# Editing a nanobody against a Devosia polyketide cyclase

This site on a polyketide cyclase from Devosia posed a mixed chemical problem. Aromatic and aliphatic side chains from helices, strands and loops lay among charged ones, so a binder had to cover greasy surface while leaving the polar groups either partnered or in water.

The structures and outcomes here came from computational modelling and, though plausible, were never verified by measurement.

Target sequence: MLEPHAIETYIDKPVTEVYRFLASPWNYPRWAAINAATFRQIGPLEWAGDTEFGPRIVRFSPPNGEGILDHAVYKAGEEPVMMPLRVTVDGNRTLVTFVFYRRPGMDDEQLASALEWIRTDFTALKSLLEV

Starting nanobody: QVQLVESGGGSVQAGGSLRLSCAASGRITSLNPMAWFRQAPGKERENVAVIKGSGGTAYYAESVKGRFTISRDNAKNTVYLQMNSLKPEDTAVYYCAALGYDYFSTGEGWIYAYWGQGTQVTVSS

Numbering is sequential along each chain and follows no antibody scheme. Each mutant was compared with the parent sequence, meaning the best design up to that point.

## S to R at position 54 and Y to L at position 103

In the binder's CDR2, S54 only grazed target E109. In CDR3, Y103 lay against target M83, W117 and I118, and hydrogen-bonded to target D121 and, through its backbone, target R103. The pair was predicted to strengthen binding, and both edits were carried forward.

L103 gave up target D121 and W117 but reached F98 and F100, while R54 stayed marginal. Binder F104 also gained target T51. Leucine probably fitted this hydrophobic cluster better, although neither edit was tested alone.

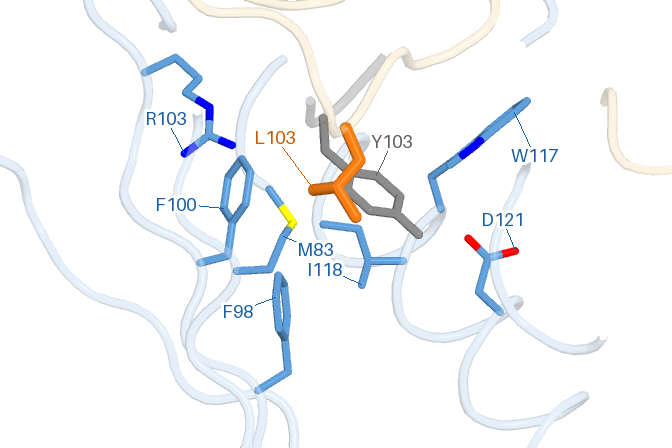
Y to L at position 103 among target M83, F98, F100 and I118, with the old side chain gray, the new one orange and target residues blue. Dashes in these pictures mark polar contacts in a single prediction; a bond that most other predictions lack is treated as absent in the text.

## F to Y at position 104

The ring of F104 in CDR3 rested on target T51, V73 and M83. Adding a hydroxyl was predicted to weaken binding greatly, and the edit was dropped.

Y104 hydrogen-bonded to target Y28 and kept V73 and M83, but lost T51. In this parent sequence, the new bond may not have repaid the cost of stripping water from the hydroxyl.

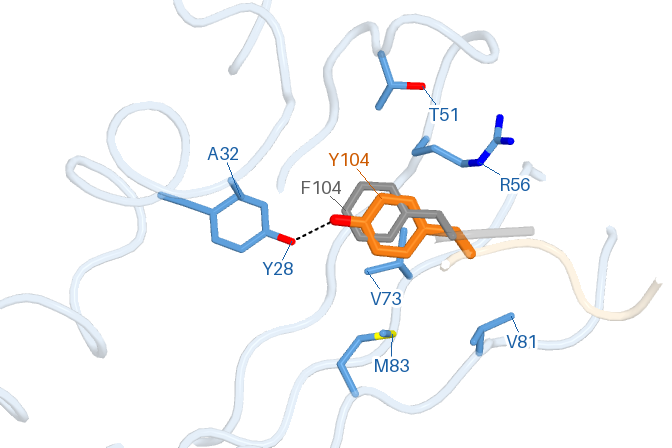
F to Y at position 104, with target Y28, T51, V73 and M83.

## F to L at position 104

Leucine replaced the same binder ring on target T51, V73 and M83. Predicted binding weakened sharply, so F104 stayed.

The mutant could not be placed reliably on the target, leaving no contacts to interpret. Possibly a smaller, branched side chain could not span the surface that the flat ring covered.

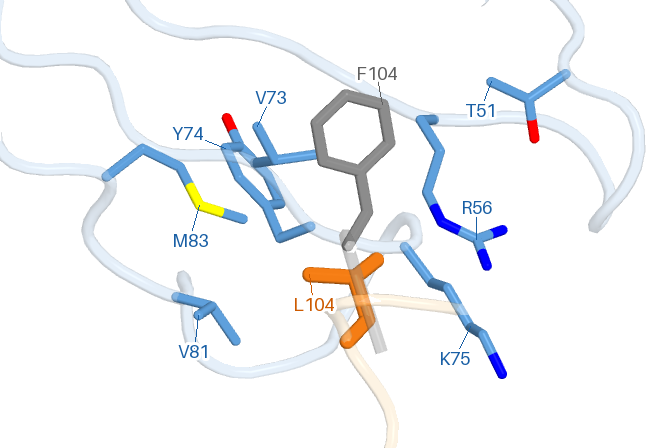
F to L at position 104, with target T51, V73 and M83.

## I to L at position 111

I111 in CDR3 leaned on target F53. Its isomer was predicted to weaken binding and was not kept.

L111 still touched target F53, so the contacts did not explain the loss. Moving the side chain's branch point may have altered the fit or the loop's preferred shape.

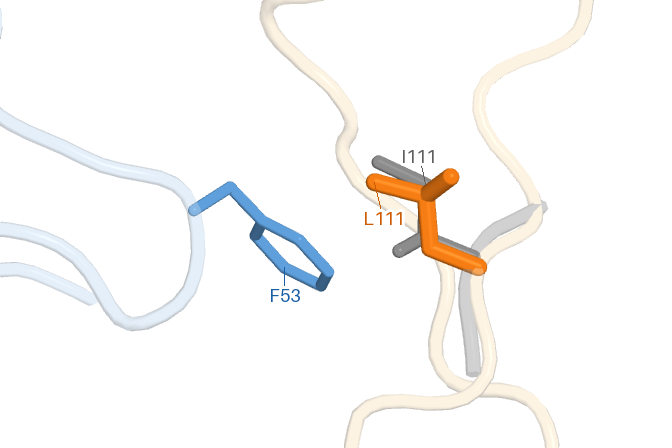
I to L at position 111, beside target F53.

## G to H at position 53

Binder G53 in CDR2 made only glancing contact with target E109. With histidine there, binding was predicted to strengthen, and this mutant became the parent sequence.

H53 settled against E109, Q110 and S113 on a target helix and hydrogen-bonded to S113. A ring that can both pack and hydrogen-bond likely suited this polar surface, which glycine had left largely unused.

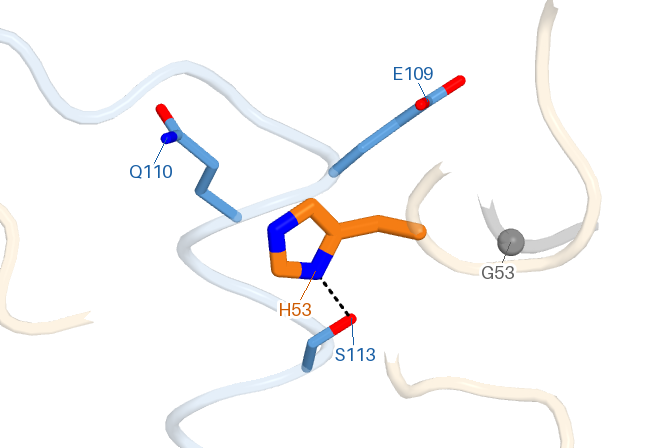
G to H at position 53, with target E109, Q110 and S113.

## G to T at position 100

Binder G100 in CDR3 just brushed target W117. Threonine was predicted to weaken binding severely and was discarded.

T100 pressed on target W117, but binder H53 lost its contacts with target Q110 and S113. The added bulk probably disturbed the fit enough to pull CDR2 from its partners.

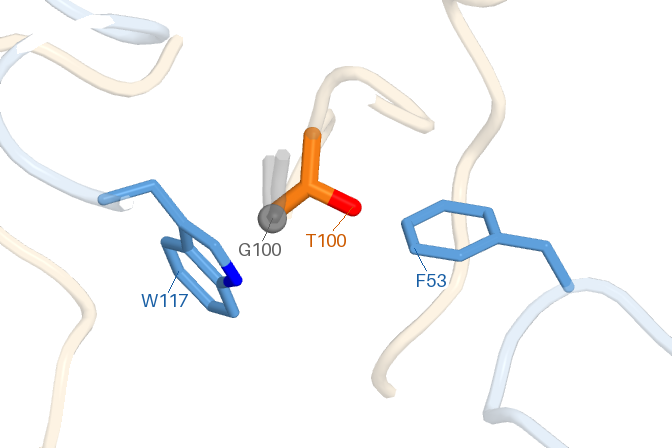
G to T at position 100, with target F53 and W117.

## F to Y at position 104 and T to L at position 106

Binder F104 covered target T51, V73 and M83, while its CDR3 neighbour T106 skimmed target E79, V81 and P104. Together the edits were predicted to weaken binding, and the parent sequence stood.

Y104 kept the ring's three partners, added target R56 and hydrogen-bonded to target Y28. L106 lay against target E79 and V81. These extra contacts did not account for the loss, though the earlier tyrosine mutant cast suspicion on Y104.

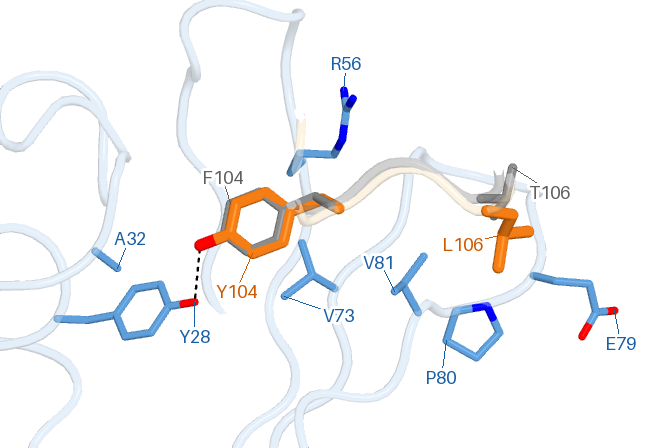
F to Y at position 104 and T to L at position 106, with target Y28, R56, V73, E79 and V81.

## T to L at position 106

Here binder T106, loosely touching target E79, V81 and P104, was changed alone. Predicted binding hardly moved, and threonine was retained.

L106 again met target E79 and V81, apparently to little benefit. That pointed to tyrosine as the liability in the preceding pair.

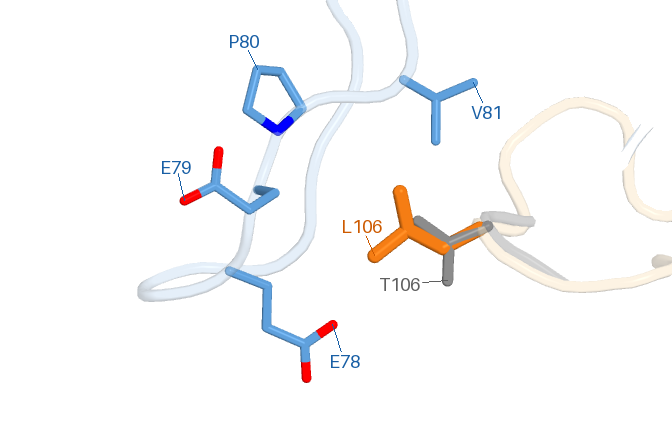
T to L at position 106, with target E79 and V81.

## S to T at position 105

S105 in CDR3 sat at the fringe of target V81 and R103. Threonine was predicted to leave binding about the same and was not adopted.

T105 hydrogen-bonded to target E78 and, through its backbone, target R103. Meanwhile binder E108 lost its contact with target G105 and its bond to target Q110, so gains and losses may have cancelled.

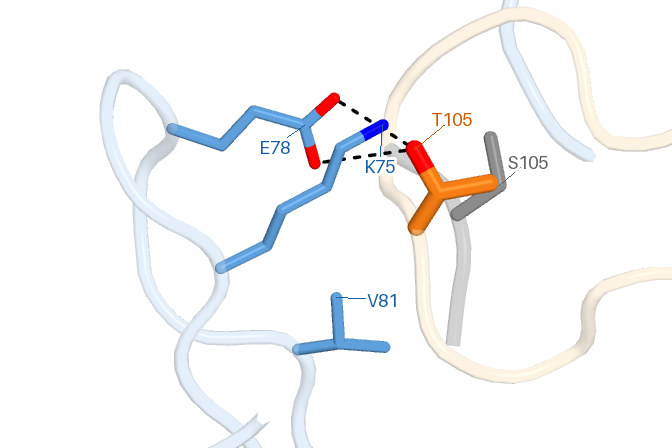
S to T at position 105, with target K75, E78 and V81.

## G to S at position 100 and D to N at position 102

Binder G100 scarcely reached target W117, while D102 in the same loop rested on target F53 and formed a salt bridge with target R56. Binding was predicted to weaken, so neither edit was kept.

Both new residues touched target F53, and the N102 backbone bonded to target R103, but the salt bridge vanished. The nanobody shifted, and its L31 and H53 lost their hydrogen bonds to target S113. The lost charge, the added side chain at position 100, or both could have been responsible.

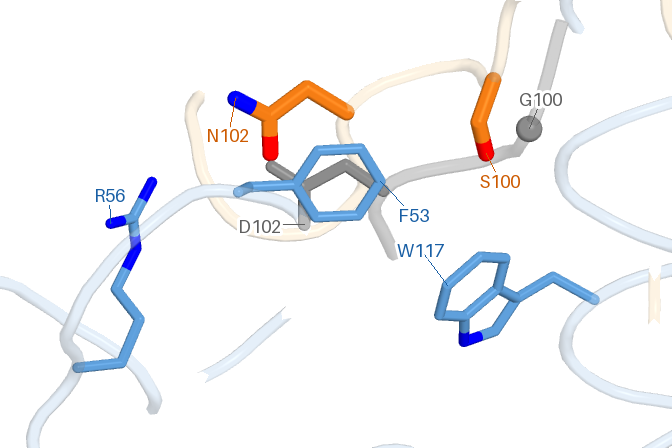
G to S at position 100 and D to N at position 102, with target F53, R56 and W117.

## G to F at position 100

An aromatic ring replaced binder G100, which had lightly touched target W117. This was predicted to weaken binding drastically, and glycine remained.

No dependable bound arrangement emerged. Taken with the threonine and serine mutants, this suggested that the position lacked room for a side chain or needed glycine's backbone freedom.

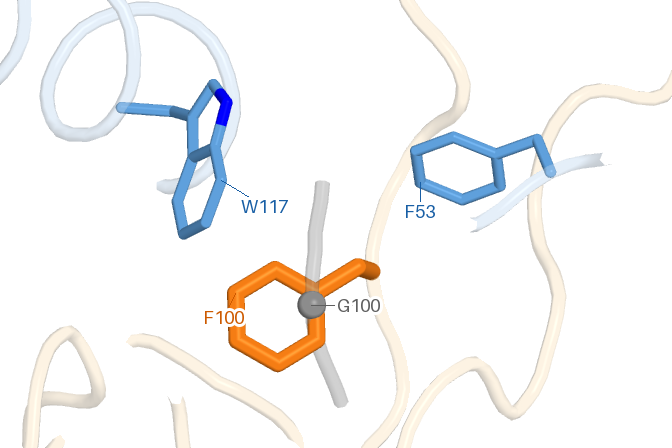
G to F at position 100, with target F53 and W117.

## S to W at position 105

Binder S105, in faint contact with target V81 and R103, became tryptophan. A large weakening of binding was predicted, and the edit was rejected.

The model gave no trustworthy placement for this mutant. Since threonine had been tolerated, the much larger indole was plausibly too bulky.

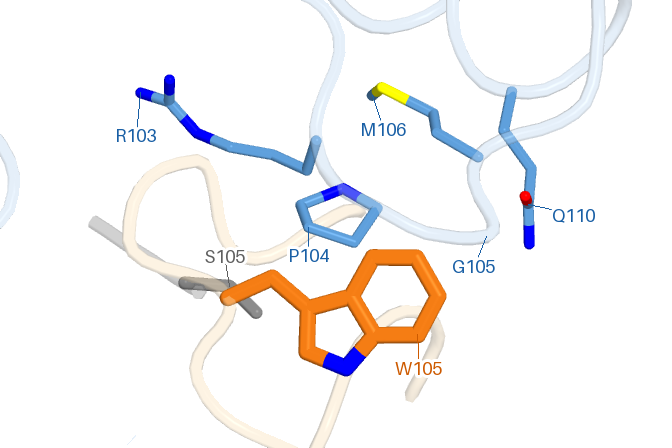
S to W at position 105, with target R103, P104, M106 and Q110.

## Y to R at position 114

At the end of CDR3, Y114 hydrogen-bonded to target E52 and lay against target W117. Arginine was predicted to weaken binding substantially, so tyrosine stayed.

The bound geometry was too uncertain to read. Arginine could in principle pair with target E52, but it probably could not replace the ring's packing.

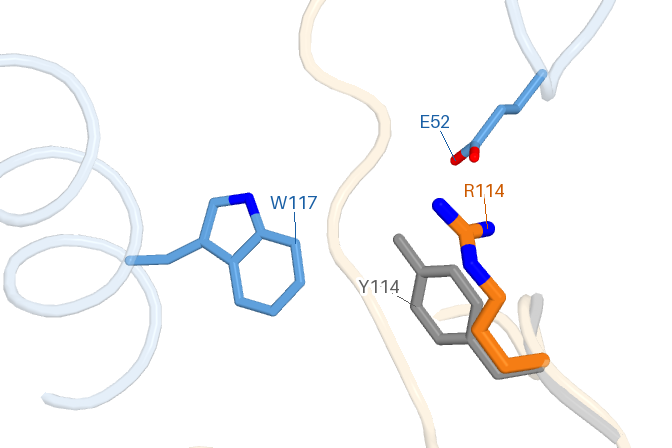
Y to R at position 114, laid onto the parent sequence's pose, with target E52 and W117.

## L to W at position 103

Binder L103 nestled among target M83, F98, F100 and I118, with a backbone bond to target R103. Modelled binding weakened with tryptophan, and leucine was kept.

W103 held those contacts and added target A114 and W117, but the nanobody moved, and its L31 and H53 lost their bonds to target S113. As perhaps with the original tyrosine, a large ring seemed to suit the interface as a whole less well than leucine.

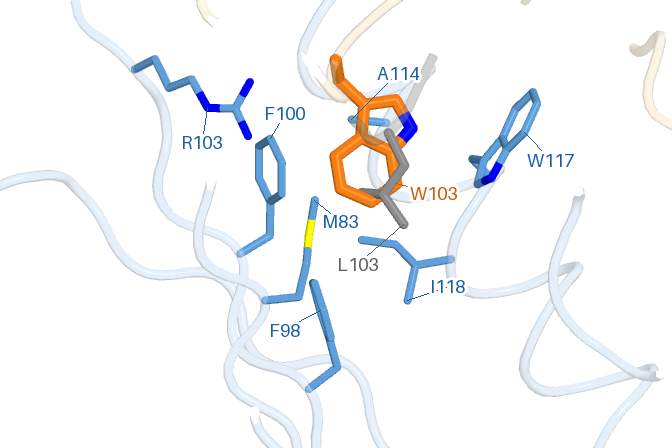
L to W at position 103, with target M83, F98, F100, W117 and I118.

## L to E at position 99

Near the start of CDR3, L99 made only passing contact with target W117. Glutamate was predicted to strengthen binding and joined the parent sequence.

E99 had no persistent partner on the target, so direct contacts did not explain the gain. An effect on loop conformation or overall charge was possible.

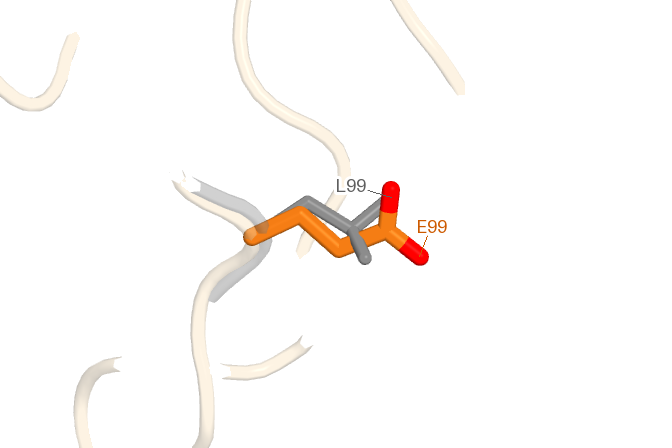
L to E at position 99, with no target residue near enough to draw.

## G to K at position 55 and F to Y at position 104

G55 in CDR2 had no lasting target contact, and binder F104 still sat on target T51, V73 and M83. The prediction was for essentially unchanged binding, and neither edit was carried forward.

K55 touched target E109 and bonded to it through the backbone. Y104 kept the ring's partners and bonded to target Y28. Lysine may have offset a tyrosine penalty, or the parent sequence, now carrying E99, may have tolerated tyrosine better.

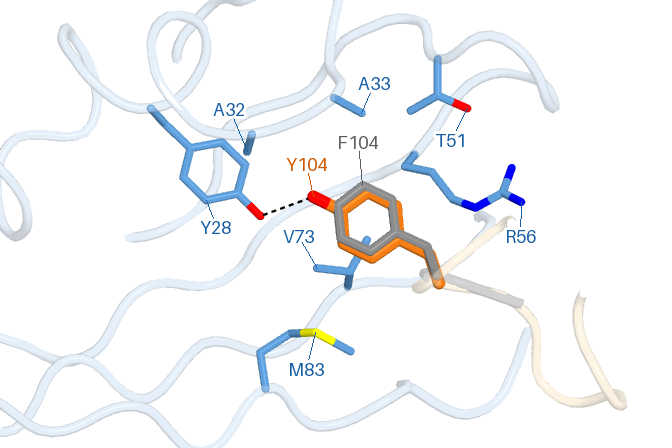
F to Y at position 104, with target Y28, T51, V73 and M83.

## L to S at position 31

L31 in CDR1 rested on target E116, and its backbone hydrogen-bonded to target S113. Serine made no appreciable difference to predicted binding, so leucine stayed.

S31 kept the backbone bond and hydrogen-bonded to target E116, which also gained a salt bridge with binder R54. Polar contacts apparently substituted for leucine's packing.

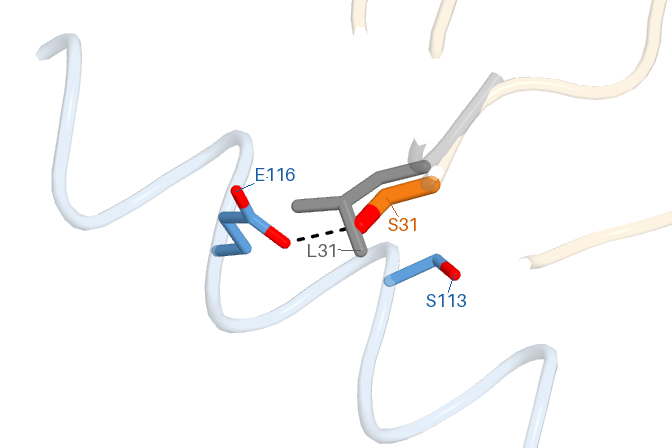
L to S at position 31, with target S113 and E116.

## F to Y at position 104 and T to L at position 106, with E99 present

This pair again replaced binder F104, on target T51, V73 and M83, and binder T106, at the edge of target E79, V81 and P104. Binding was predicted to stay about level, and the parent sequence was retained.

As before, Y104 added target Y28 and R56, and L106 met target E79 and V81, so these contacts did not explain why the earlier penalty disappeared. The two parent sequences differed only at position 99, suggesting that E99 made CDR3 more accommodating.

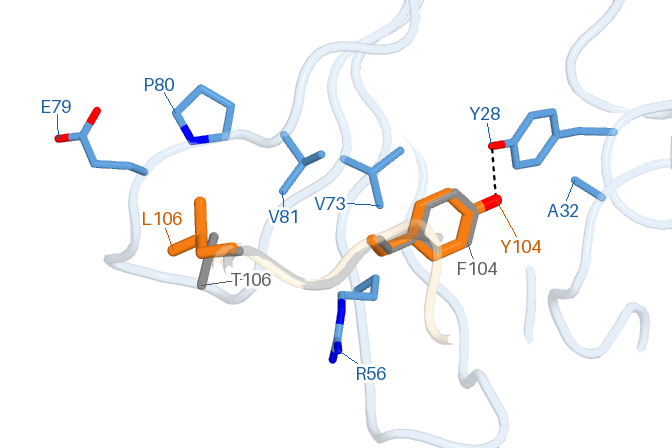
F to Y at position 104 and T to L at position 106, with target Y28, R56, V73, E79 and V81.

## The resulting design and what the target favored

The best design carried S to R at position 54, Y to L at position 103, G to H at position 53 and L to E at position 99. It was predicted to bind far more strongly than the starting nanobody, with moderate confidence in the modelled interface.

Final sequence: QVQLVESGGGSVQAGGSLRLSCAASGRITSLNPMAWFRQAPGKERENVAVIKHRGGTAYYAESVKGRFTISRDNAKNTVYLQMNSLKPEDTAVYYCAAEGYDLFSTGEGWIYAYWGQGTQVTVSS

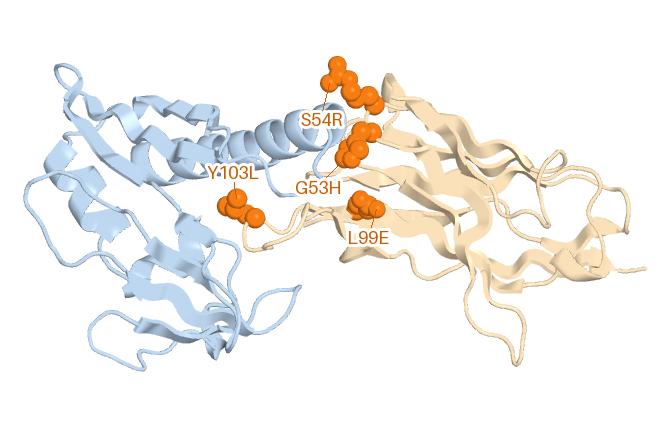
The whole final complex, with the target pale blue, the binder pale orange and side chains that differ from the start as orange spheres.

The predictions favored a closely fitted hydrophobic core built from CDR3. Binder Y101 and W110, never edited, laid aromatic rings against target A114 and W117. Leucine suited position 103, facing target M83, F98, F100 and I118, and isoleucine suited position 111, against target F53. Position 104 favored a ring, with phenylalanine the safest and tyrosine tolerated only in double mutants of the E99 parent sequence.

Around that core, the favored design supplied polar partners: histidine at position 53 for target S113, tyrosine at 114 for target E52, and salt bridges from binder R27 to target D121 and from binder D102 to target R56. Glutamate was preferred to leucine at position 99 despite having no steady partner, while binder positions 31, 105 and 106 accepted modest edits without benefit.

The predictions argued against replacing binder G100, placing tryptophan at 103 or 105, or removing the rings at 104 and 114. They also disfavored gaining local contacts at the expense of the hydrogen bonds to target S113.